User: How does a nanobody grip a surface that mixes charged side chains, nonpolar patches and exposed backbone? That is the problem on this stretch of mouse transcriptional adaptor 2-like, where burying a polar group without a partner can cost more than the contact repays.

Target: GSSGSSGIDSGLSPSVLMASNSGRRSAPPLNLTGLPGTEKLNEKEKELCQVVRLVPGAYLEYKSALLNECHKQGGLRLAQARALIKIDVNKTRKIYDFLIREGYITKA

Starting nanobody: EVQLLESGGGLVQAGDSLRLSCAASGRTSSILVMGWFRQAPGKEREFVAAIGWLAGYTYYADSVKGRFTISRDNAKNTVYLQMNSLKPEDTAIYYCAAGLVFPLDGVITEDNFDYWGQGTQVTVSS

Predicted starting complex, target first:
Amino acid sequence: GSSGSSGIDSGLSPSVLMASNSGRRSAPPLNLTGLPGTEKLNEKEKELCQVVRLVPGAYLEYKSALLNECHKQGGLRLAQARALIKIDVNKTRKIYDFLIREGYITKA
Amino acid sequence: EVQLLESGGGLVQAGDSLRLSCAASGRTSSILVMGWFRQAPGKEREFVAAIGWLAGYTYYADSVKGRFTISRDNAKNTVYLQMNSLKPEDTAIYYCAAGLVFPLDGVITEDNFDYWGQGTQVTVSS
Repeated sequence: GSSGSSGIDSGLSPSVLMASNSGRRSAPPLNLTGLPGTEKLNEKEKELCQVVRLVPGAYLEYKSALLNECHKQGGLRLAQARALIKIDVNKTRKIYDFLIREGYITKA
Repeated sequence: EVQLLESGGGLVQAGDSLRLSCAASGRTSSILVMGWFRQAPGKEREFVAAIGWLAGYTYYADSVKGRFTISRDNAKNTVYLQMNSLKPEDTAIYYCAAGLVFPLDGVITEDNFDYWGQGTQVTVSS
């Protein structure tokens, strides 16, 4: 199988996400200044929160929920993530894919 | 179904401290936020404090910052509200609440909470 390069094709860089939204009015990236929890995020996590428009506190809660379930089961599938966190399914997918790519959780 | 049971209310004098507890039971595994609201006679129920259940970040109404502290014990499915330097204007029924969704914009309102306790009276005399 191919080594970890395949995880980058749908990257979370702001330019890639903005390009995928071309042709629609979209909200600008979220300003994280002064928001609680920002100090706990690394740069990639800040970028995710900005683009997905998720305050750091909410991200940290949902990250914790997915990590806990992944640890309990030895892996986590997207459908399980969607059942566990009751937010927009596209935001759930973006969080899930990010956590997989960055090694916080593993697929079941 | 989640059930919430508050305790620790009572009558105290201004300047005193009081600690409220709220034990959650039932299907608690999906709780993502717990908090406290209060309602004084003739007033609307207002936000007091909340805590993200898993990550533990705390949120406070401006009127209680520096005086009240919310904390959690996940092993006991319990949230606490430590109320210090109590004032007569803190007199209210205090309600525990639990929500299954953490607000994406970080603005915590009654609508974020799916389950509510019966309330416990706190009365602060001058």

Advisor: Every structure and outcome here is a model's prediction, unchecked by experiment. Numbering is sequential along each chain and follows no antibody scheme.

In the starting model, the binder's CDR2 backbone hydrogen-bonds to target E61, while its Y57 and Y59 lie by the target's P36 to K40 stretch. Binder L32, in CDR1, and F102, in CDR3, meet target Y62, and binder L104 pairs its backbone with target V55. This design is the current lead until a step beats it.

User: Is A55->R, in CDR2, harmful or helpful to the complex?

Advisor: It is predicted to be very harmful. The alanine rests against target L60 and E61, with a backbone hydrogen bond to E61. With arginine, no reliable complex emerges. Despite the nearby opposite charge, the spot may be too tight for a long side chain.

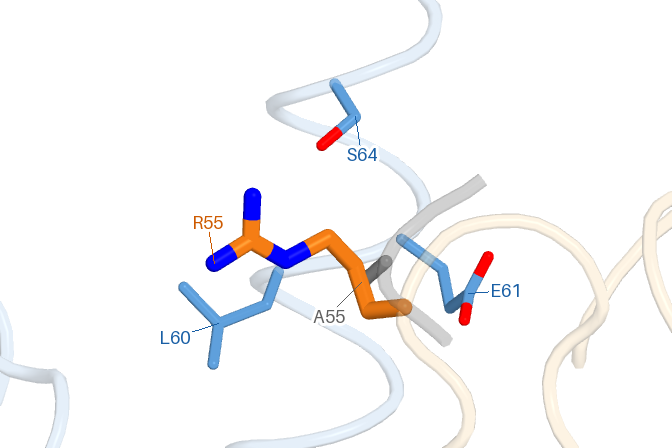
A55->R near target L60, E61 and S64, with the old side chain gray, the new one orange and target residues blue. In every panel, a dashed line is a polar contact in that particular model; the text follows the consensus of the predictions, so the two can differ.

User: What would you expect from G52->H in CDR2 together with G106->W in CDR3?

Advisor: Expect much weaker binding, likely. The glycines only graze target E61 and V55, respectively, and the variant cannot be placed with confidence. Either ring could crowd its loop, but this step cannot separate them.

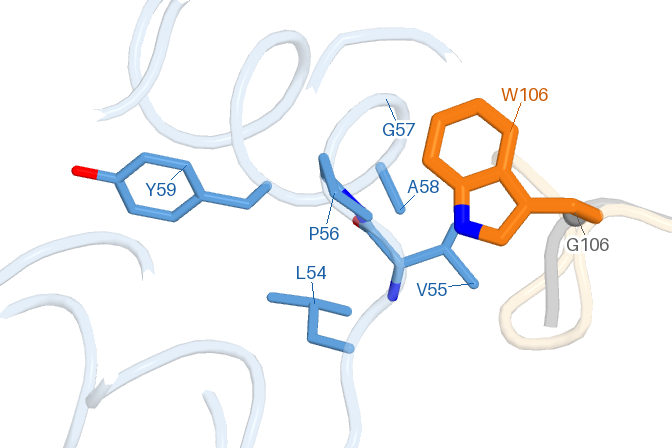
G106->W laid onto the earlier pose, beside target L54 to Y59.

User: What is the expected outcome of L32->R, in CDR1?

Advisor: Probably improved binding. Arginine keeps the leucine's contact with target Y62 and adds a hydrogen bond to the backbone of target L84. Its long stem and polar tip plausibly suit an aromatic ring with free backbone beyond it. Elsewhere, binder Y57 gains contact with target P36, and binder G56 loses its bond to E61. This becomes the current lead.

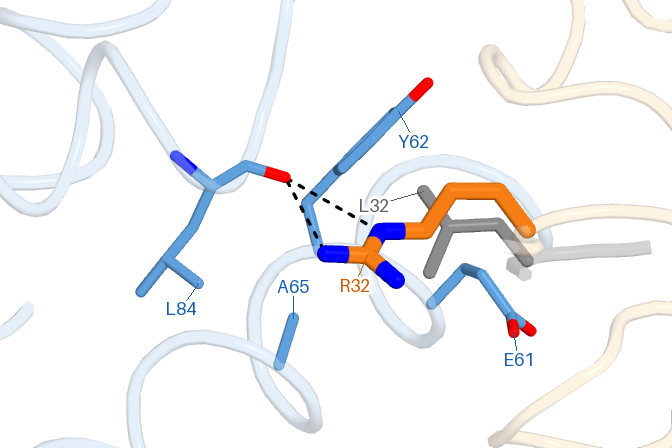
L32->R among target E61, Y62, A65 and L84.

User: Does L54->S, in the binder's CDR2, help or harm?

Advisor: It harms, according to the prediction. Leucine lies across S64 and A65 on the target helix. Serine keeps S64 and the backbone bond to E61, and adds a further bond to E61, but loses A65. That polar gain apparently fails to repay the lost nonpolar cover.

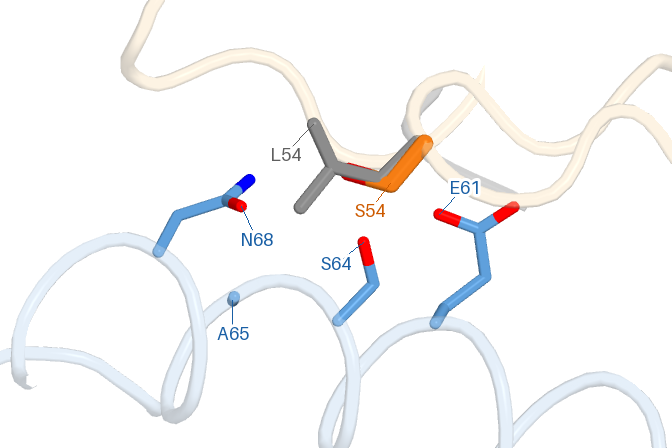
L54->S beside target E61, S64, A65 and N68.

User: What would you expect if G52->A were combined with D105->Y, in CDR3?

Advisor: Expect far weaker binding. Before and after, these positions merely brush target E61 and V55, respectively. Binder Y57 gains bonds to target G37 and E39 but leaves L60, while binder R32 gains contact with E61 and A55 loses its packing there. These exchanges explain little of so large a drop.

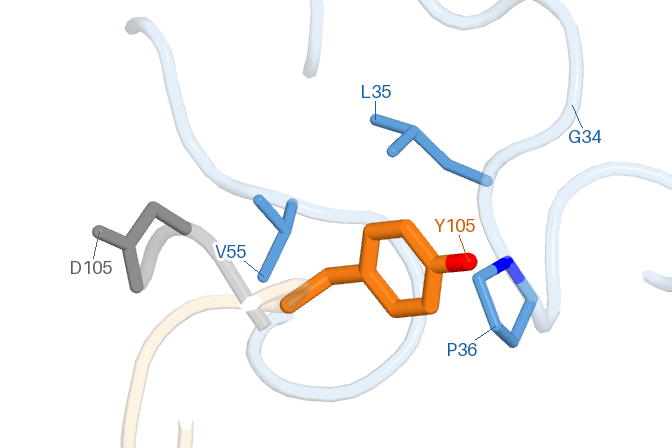
D105->Y near target G34, L35, P36 and V55, with the old binder laid onto the new pose.

User: What is the likely outcome of F102->I, in CDR3?

Advisor: Probably diminished binding. Phenylalanine spans target G57, A58, E61 and Y62. Isoleucine keeps the backbone bond to Y62 and most of that packing but loses G57, and binder A55 stops resting on E61. A flat ring seems to cover this helix face better than a shorter, branched chain.

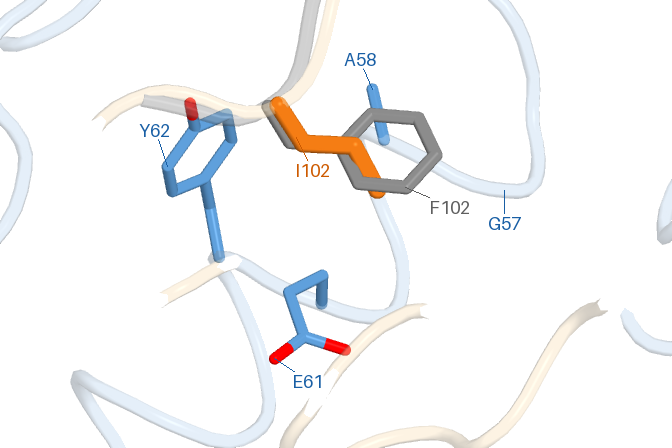
F102->I against target G57, A58, E61 and Y62.

User: Is G52->K on its own harmful or helpful?

Advisor: Very harmful, in the model. Glycine sits at the margin of target E61, and lysine yields no dependable pose. All the variants with a side chain here fare badly, suggesting that CDR2 has no room for one, though only this step isolates the position.

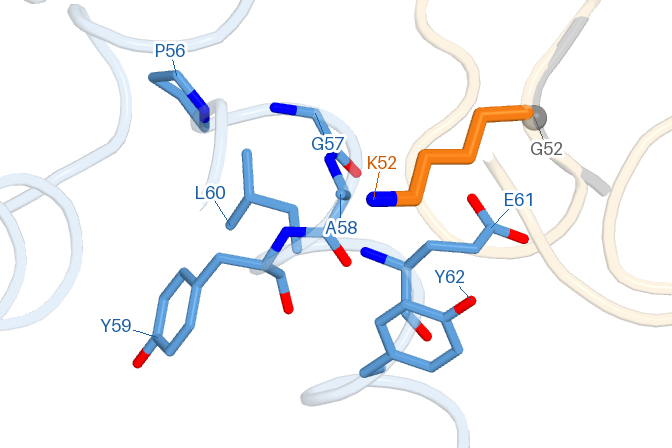
G52->K laid onto the earlier pose, beside target P56 to Y62.

User: What would you expect from P103->V, in CDR3?

Advisor: Expect binding to weaken sharply. Proline makes only glancing contact with target V55 and A58, yet with valine the placement becomes uncertain. Proline restricts the backbone, so it may hold its neighbors, binder F102 and L104, in position.

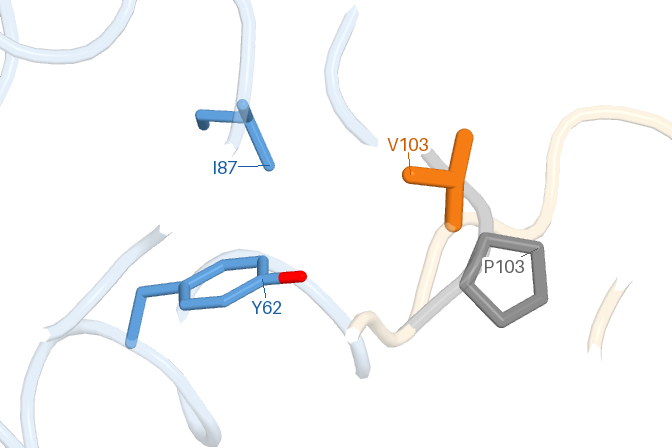
P103->V laid onto the earlier pose, with target Y62 and I87.

User: What binding outcome is expected for Y57->L, in CDR2?

Advisor: Probably stronger binding. Tyrosine touches target P36, G37, K40 and L60, whereas leucine keeps only G37 and K40. The contacts do not explain the gain, though the large ring is evidently dispensable. The current lead now carries R32 and L57.

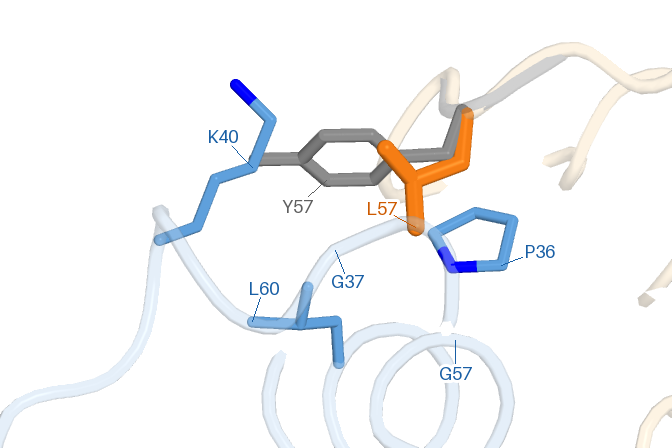
Y57->L near target P36, G37, K40, G57 and L60, with the old binder laid onto the new pose.

User: Are L54->K and P103->K together helpful or harmful?

Advisor: Very harmful, by prediction. Binder K54 retains target A65 and the backbone bond to E61 but loses S64. Binder K103 skims A58 and Y62, where proline skimmed V55 and A58. Binder R32 leaves Y62, although G56 regains its E61 bond and L57 reaches P36. Losing the proline's stiffness could matter again, but either substitution may be responsible.

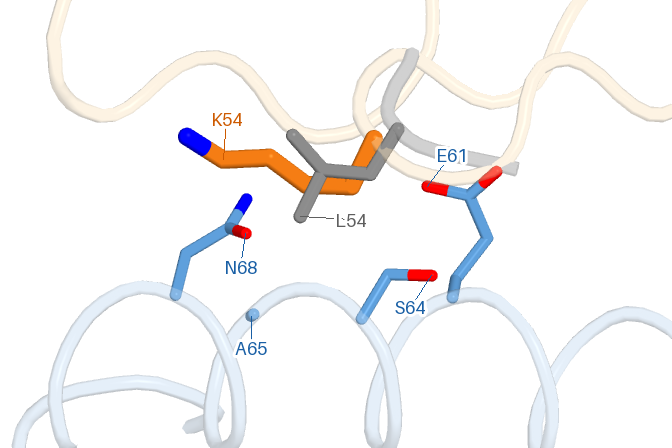
L54->K beside target E61, S64, A65 and N68.

User: What would you expect from A55->D?

Advisor: Expect weaker binding, likely. Aspartate keeps the alanine's contacts with target L60 and E61 but sets a negative charge beside E61, which probably repels it. Binder R32 and L54 now lean on E61, and F102 comes away from it. With arginine also disfavored, small and neutral looks best here.

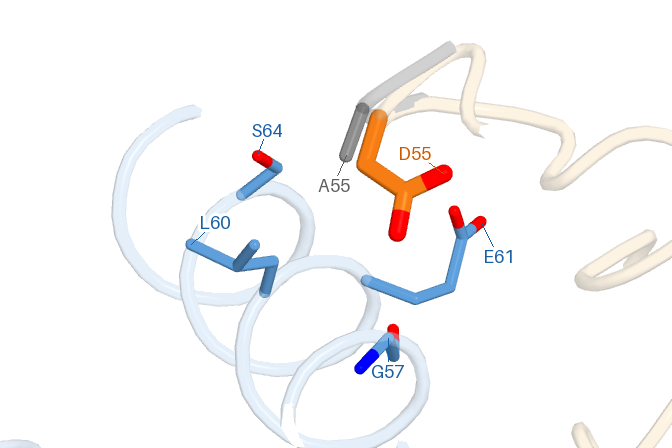
A55->D among target G57, L60, E61 and S64.

User: What is the expected outcome of R32->V with L54->K?

Advisor: Probably much diminished binding. Valine gives up the arginine's bond to target L84 and scarcely reaches E61 or Y62. Lysine again loses target S64, and binder L104 slips off target I87. Both CDR1 and CDR2 lose contact, so the cost cannot be assigned to one.

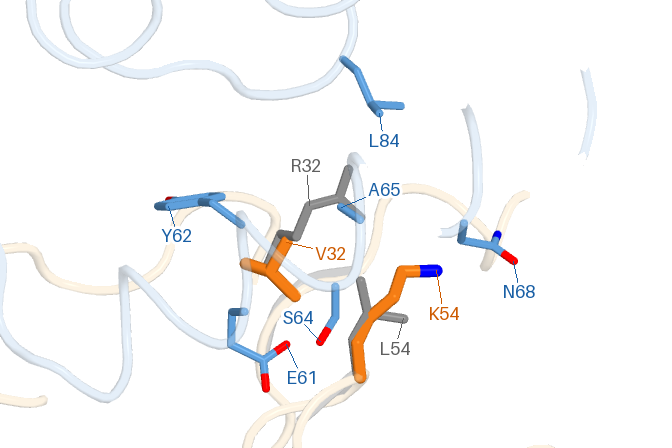
L54->K and R32->V with target E61, Y62, S64, A65, N68 and L84.

User: Is G56->L, in CDR2, harmful or helpful?

Advisor: The prediction is strongly harmful. Glycine only brushes target E61. Leucine meets target K40, G57 and L60, but the nanobody adopts a different pose. The original arrangement may need glycine's small size or backbone freedom.

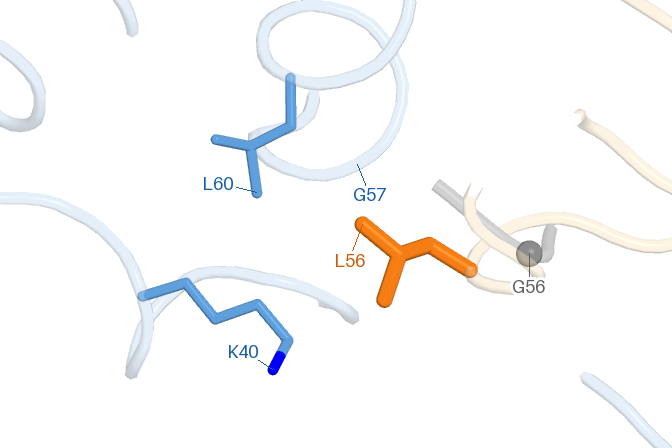
G56->L near target K40, G57 and L60, with the old binder laid onto the new pose.

User: What would you expect from F102->N combined with L104->G?

Advisor: Expect a large loss of binding. Asparagine barely reaches target E61, surrendering the ring's packing and the backbone bond to Y62. Glycine loses the leucine's contacts with target L54, I87 and K91 and its backbone pairing with V55. The pose shifts, with binder R32 leaving Y62 and L57 meeting P36. Stripping both side chains probably leaves CDR3 unanchored.

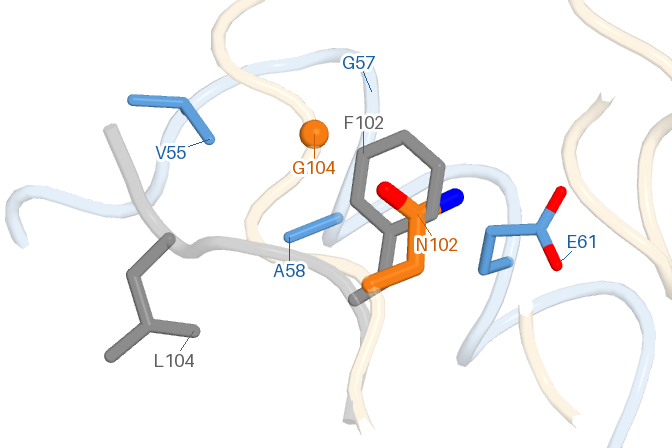
L104->G and F102->N near target V55, G57, A58 and E61, with the old binder laid onto the new pose.

User: What outcome is expected for Y59->R, in the binder's CDR2?

Advisor: Probably far weaker binding. Tyrosine rests on target P36, and arginine gives no trustworthy pose. Aromatic rings stack well against proline, which a flexible, charged chain may struggle to imitate.

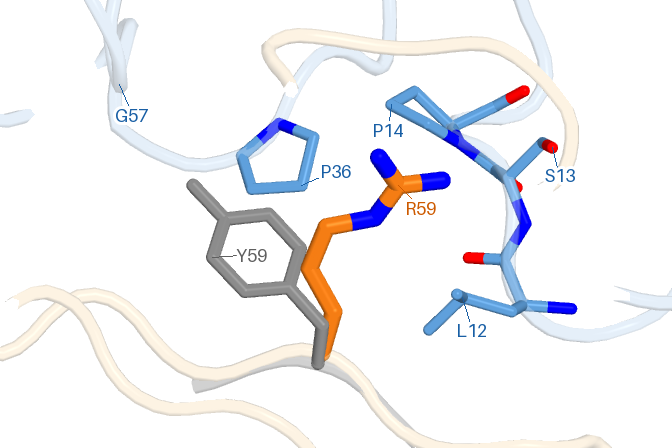
Y59->R laid onto the earlier pose, with target L12, S13, P14, P36 and G57.

User: Do L57->D and L104->A together harm or help?

Advisor: They are predicted to help. Aspartate trades the leucine's packing at target G37 and K40 for contact with P36 and a salt bridge to K40, despite sitting near the like-charged E39. Alanine gives up target L54, I87 and K91 but keeps the V55 backbone pairing, and it settles against Y62 with a new backbone bond.

Binder A55 also bonds to K40, while R32 and F102 stop packing against Y62 and F102 leaves G57. Charge pairing, a closer CDR3 fit or both could explain the gain. Both substitutions join R32 in the current lead.

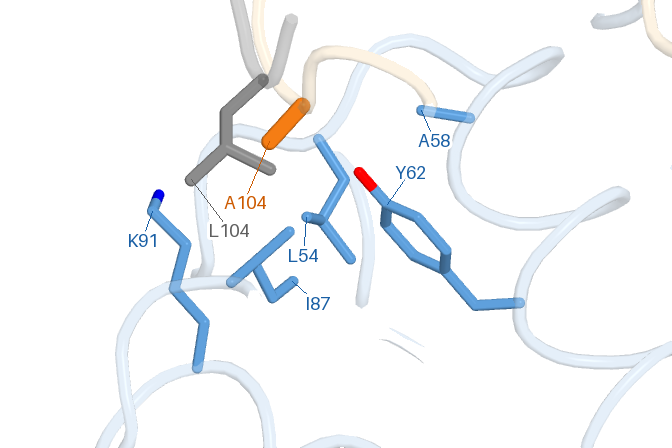
L104->A with target L54, A58, Y62, I87 and K91.

User: What would you expect from R32->I?

Advisor: Expect much weaker binding. Isoleucine touches target E61 but cannot supply the hydrogen bond to L84. Binder A104 also loses its packing and bond with Y62, which F102 now leans on. Alongside leucine and valine, this suggests that nonpolar bulk cannot replace arginine's polar reach.

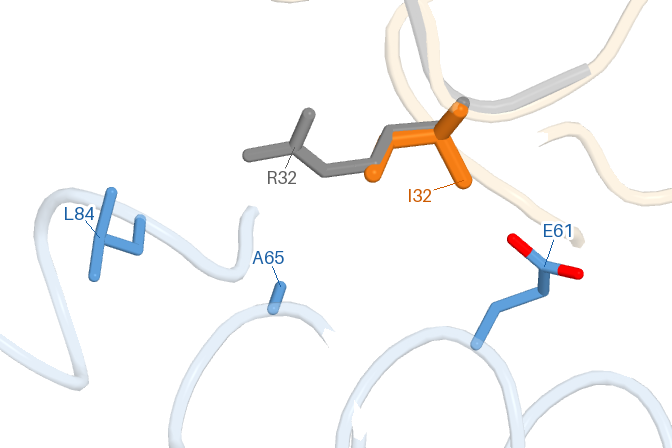
R32->I near target E61, A65 and L84.

User: What is the expected outcome of Y59->K?

Advisor: Probably greatly diminished binding. The tyrosine's contact with target P36 gives way to an unresolved pose, as with arginine. Both substitutions remove the ring and add positive charge, so either change could be the cause.

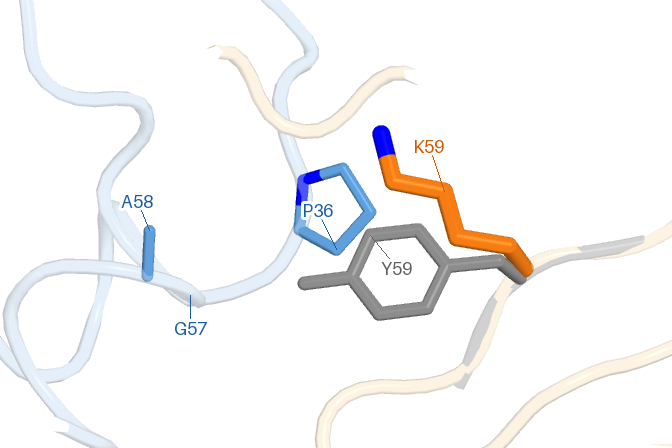
Y59->K laid onto the earlier pose, with target P36, G57 and A58.

User: Is A104->S harmful or helpful?

Advisor: Harmful, as modelled. Serine keeps the backbone pairing with target V55 but loses the alanine's packing and bond with Y62. Binder D57 gains a bond to the backbone of target G37, and F102 returns to Y62, without making up the loss. A methyl group probably suits that aromatic neighbor better than a hydroxyl.

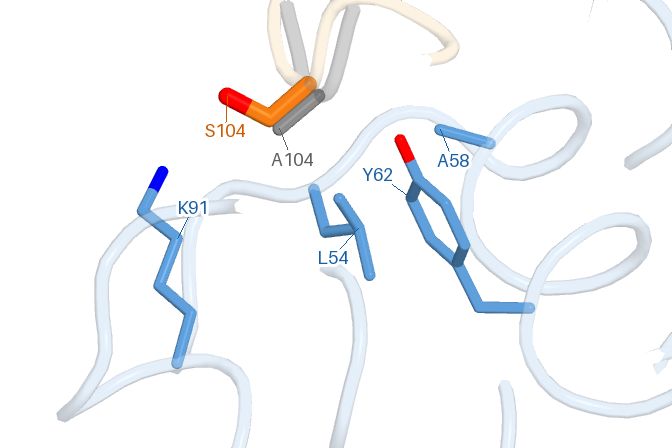
A104->S with target L54, A58, Y62 and K91.

User: Which design is best overall?

Advisor: The one carrying L32->R, Y57->D and L104->A. It is predicted to bind far better than the start, with a confidently modelled interface in which binder V101 also touches target K86.

Final nanobody: EVQLLESGGGLVQAGDSLRLSCAASGRTSSIRVMGWFRQAPGKEREFVAAIGWLAGDTYYADSVKGRFTISRDNAKNTVYLQMNSLKPEDTAIYYCAAGLVFPADGVITEDNFDYWGQGTQVTVSS

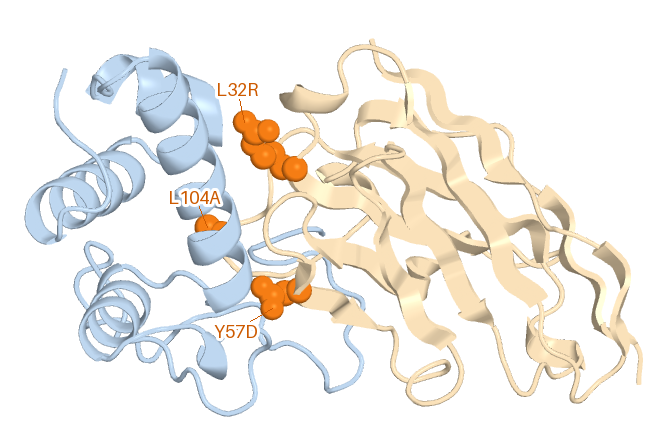
The whole final complex, with the target pale blue, the binder pale orange and side chains that differ from the start as orange spheres.

User: What does this target want from a binder?

Advisor: The predictions favor backbone hydrogen bonds from CDR2 to target E61 and from CDR3 to target V55 and Y62, supported by well-fitted side chains. On the binder, they favor arginine at 32 to reach the target's L84 backbone, leucine at 54 over target S64 and A65, and alanine at 55 against target L60. Aromatic rings are preferred at 59, on target P36, and at 102, across target A58 and E61. Aspartate at 57, facing target K40, and alanine at 104, against target Y62, are favored as a pair.

They also favor keeping binder G52, G56 and P103, which touch little but probably shape the loops. Avoid bulk at those glycines, either charge at 55, positive chains at 59, purely nonpolar residues at 32, and serine at 54 or 104.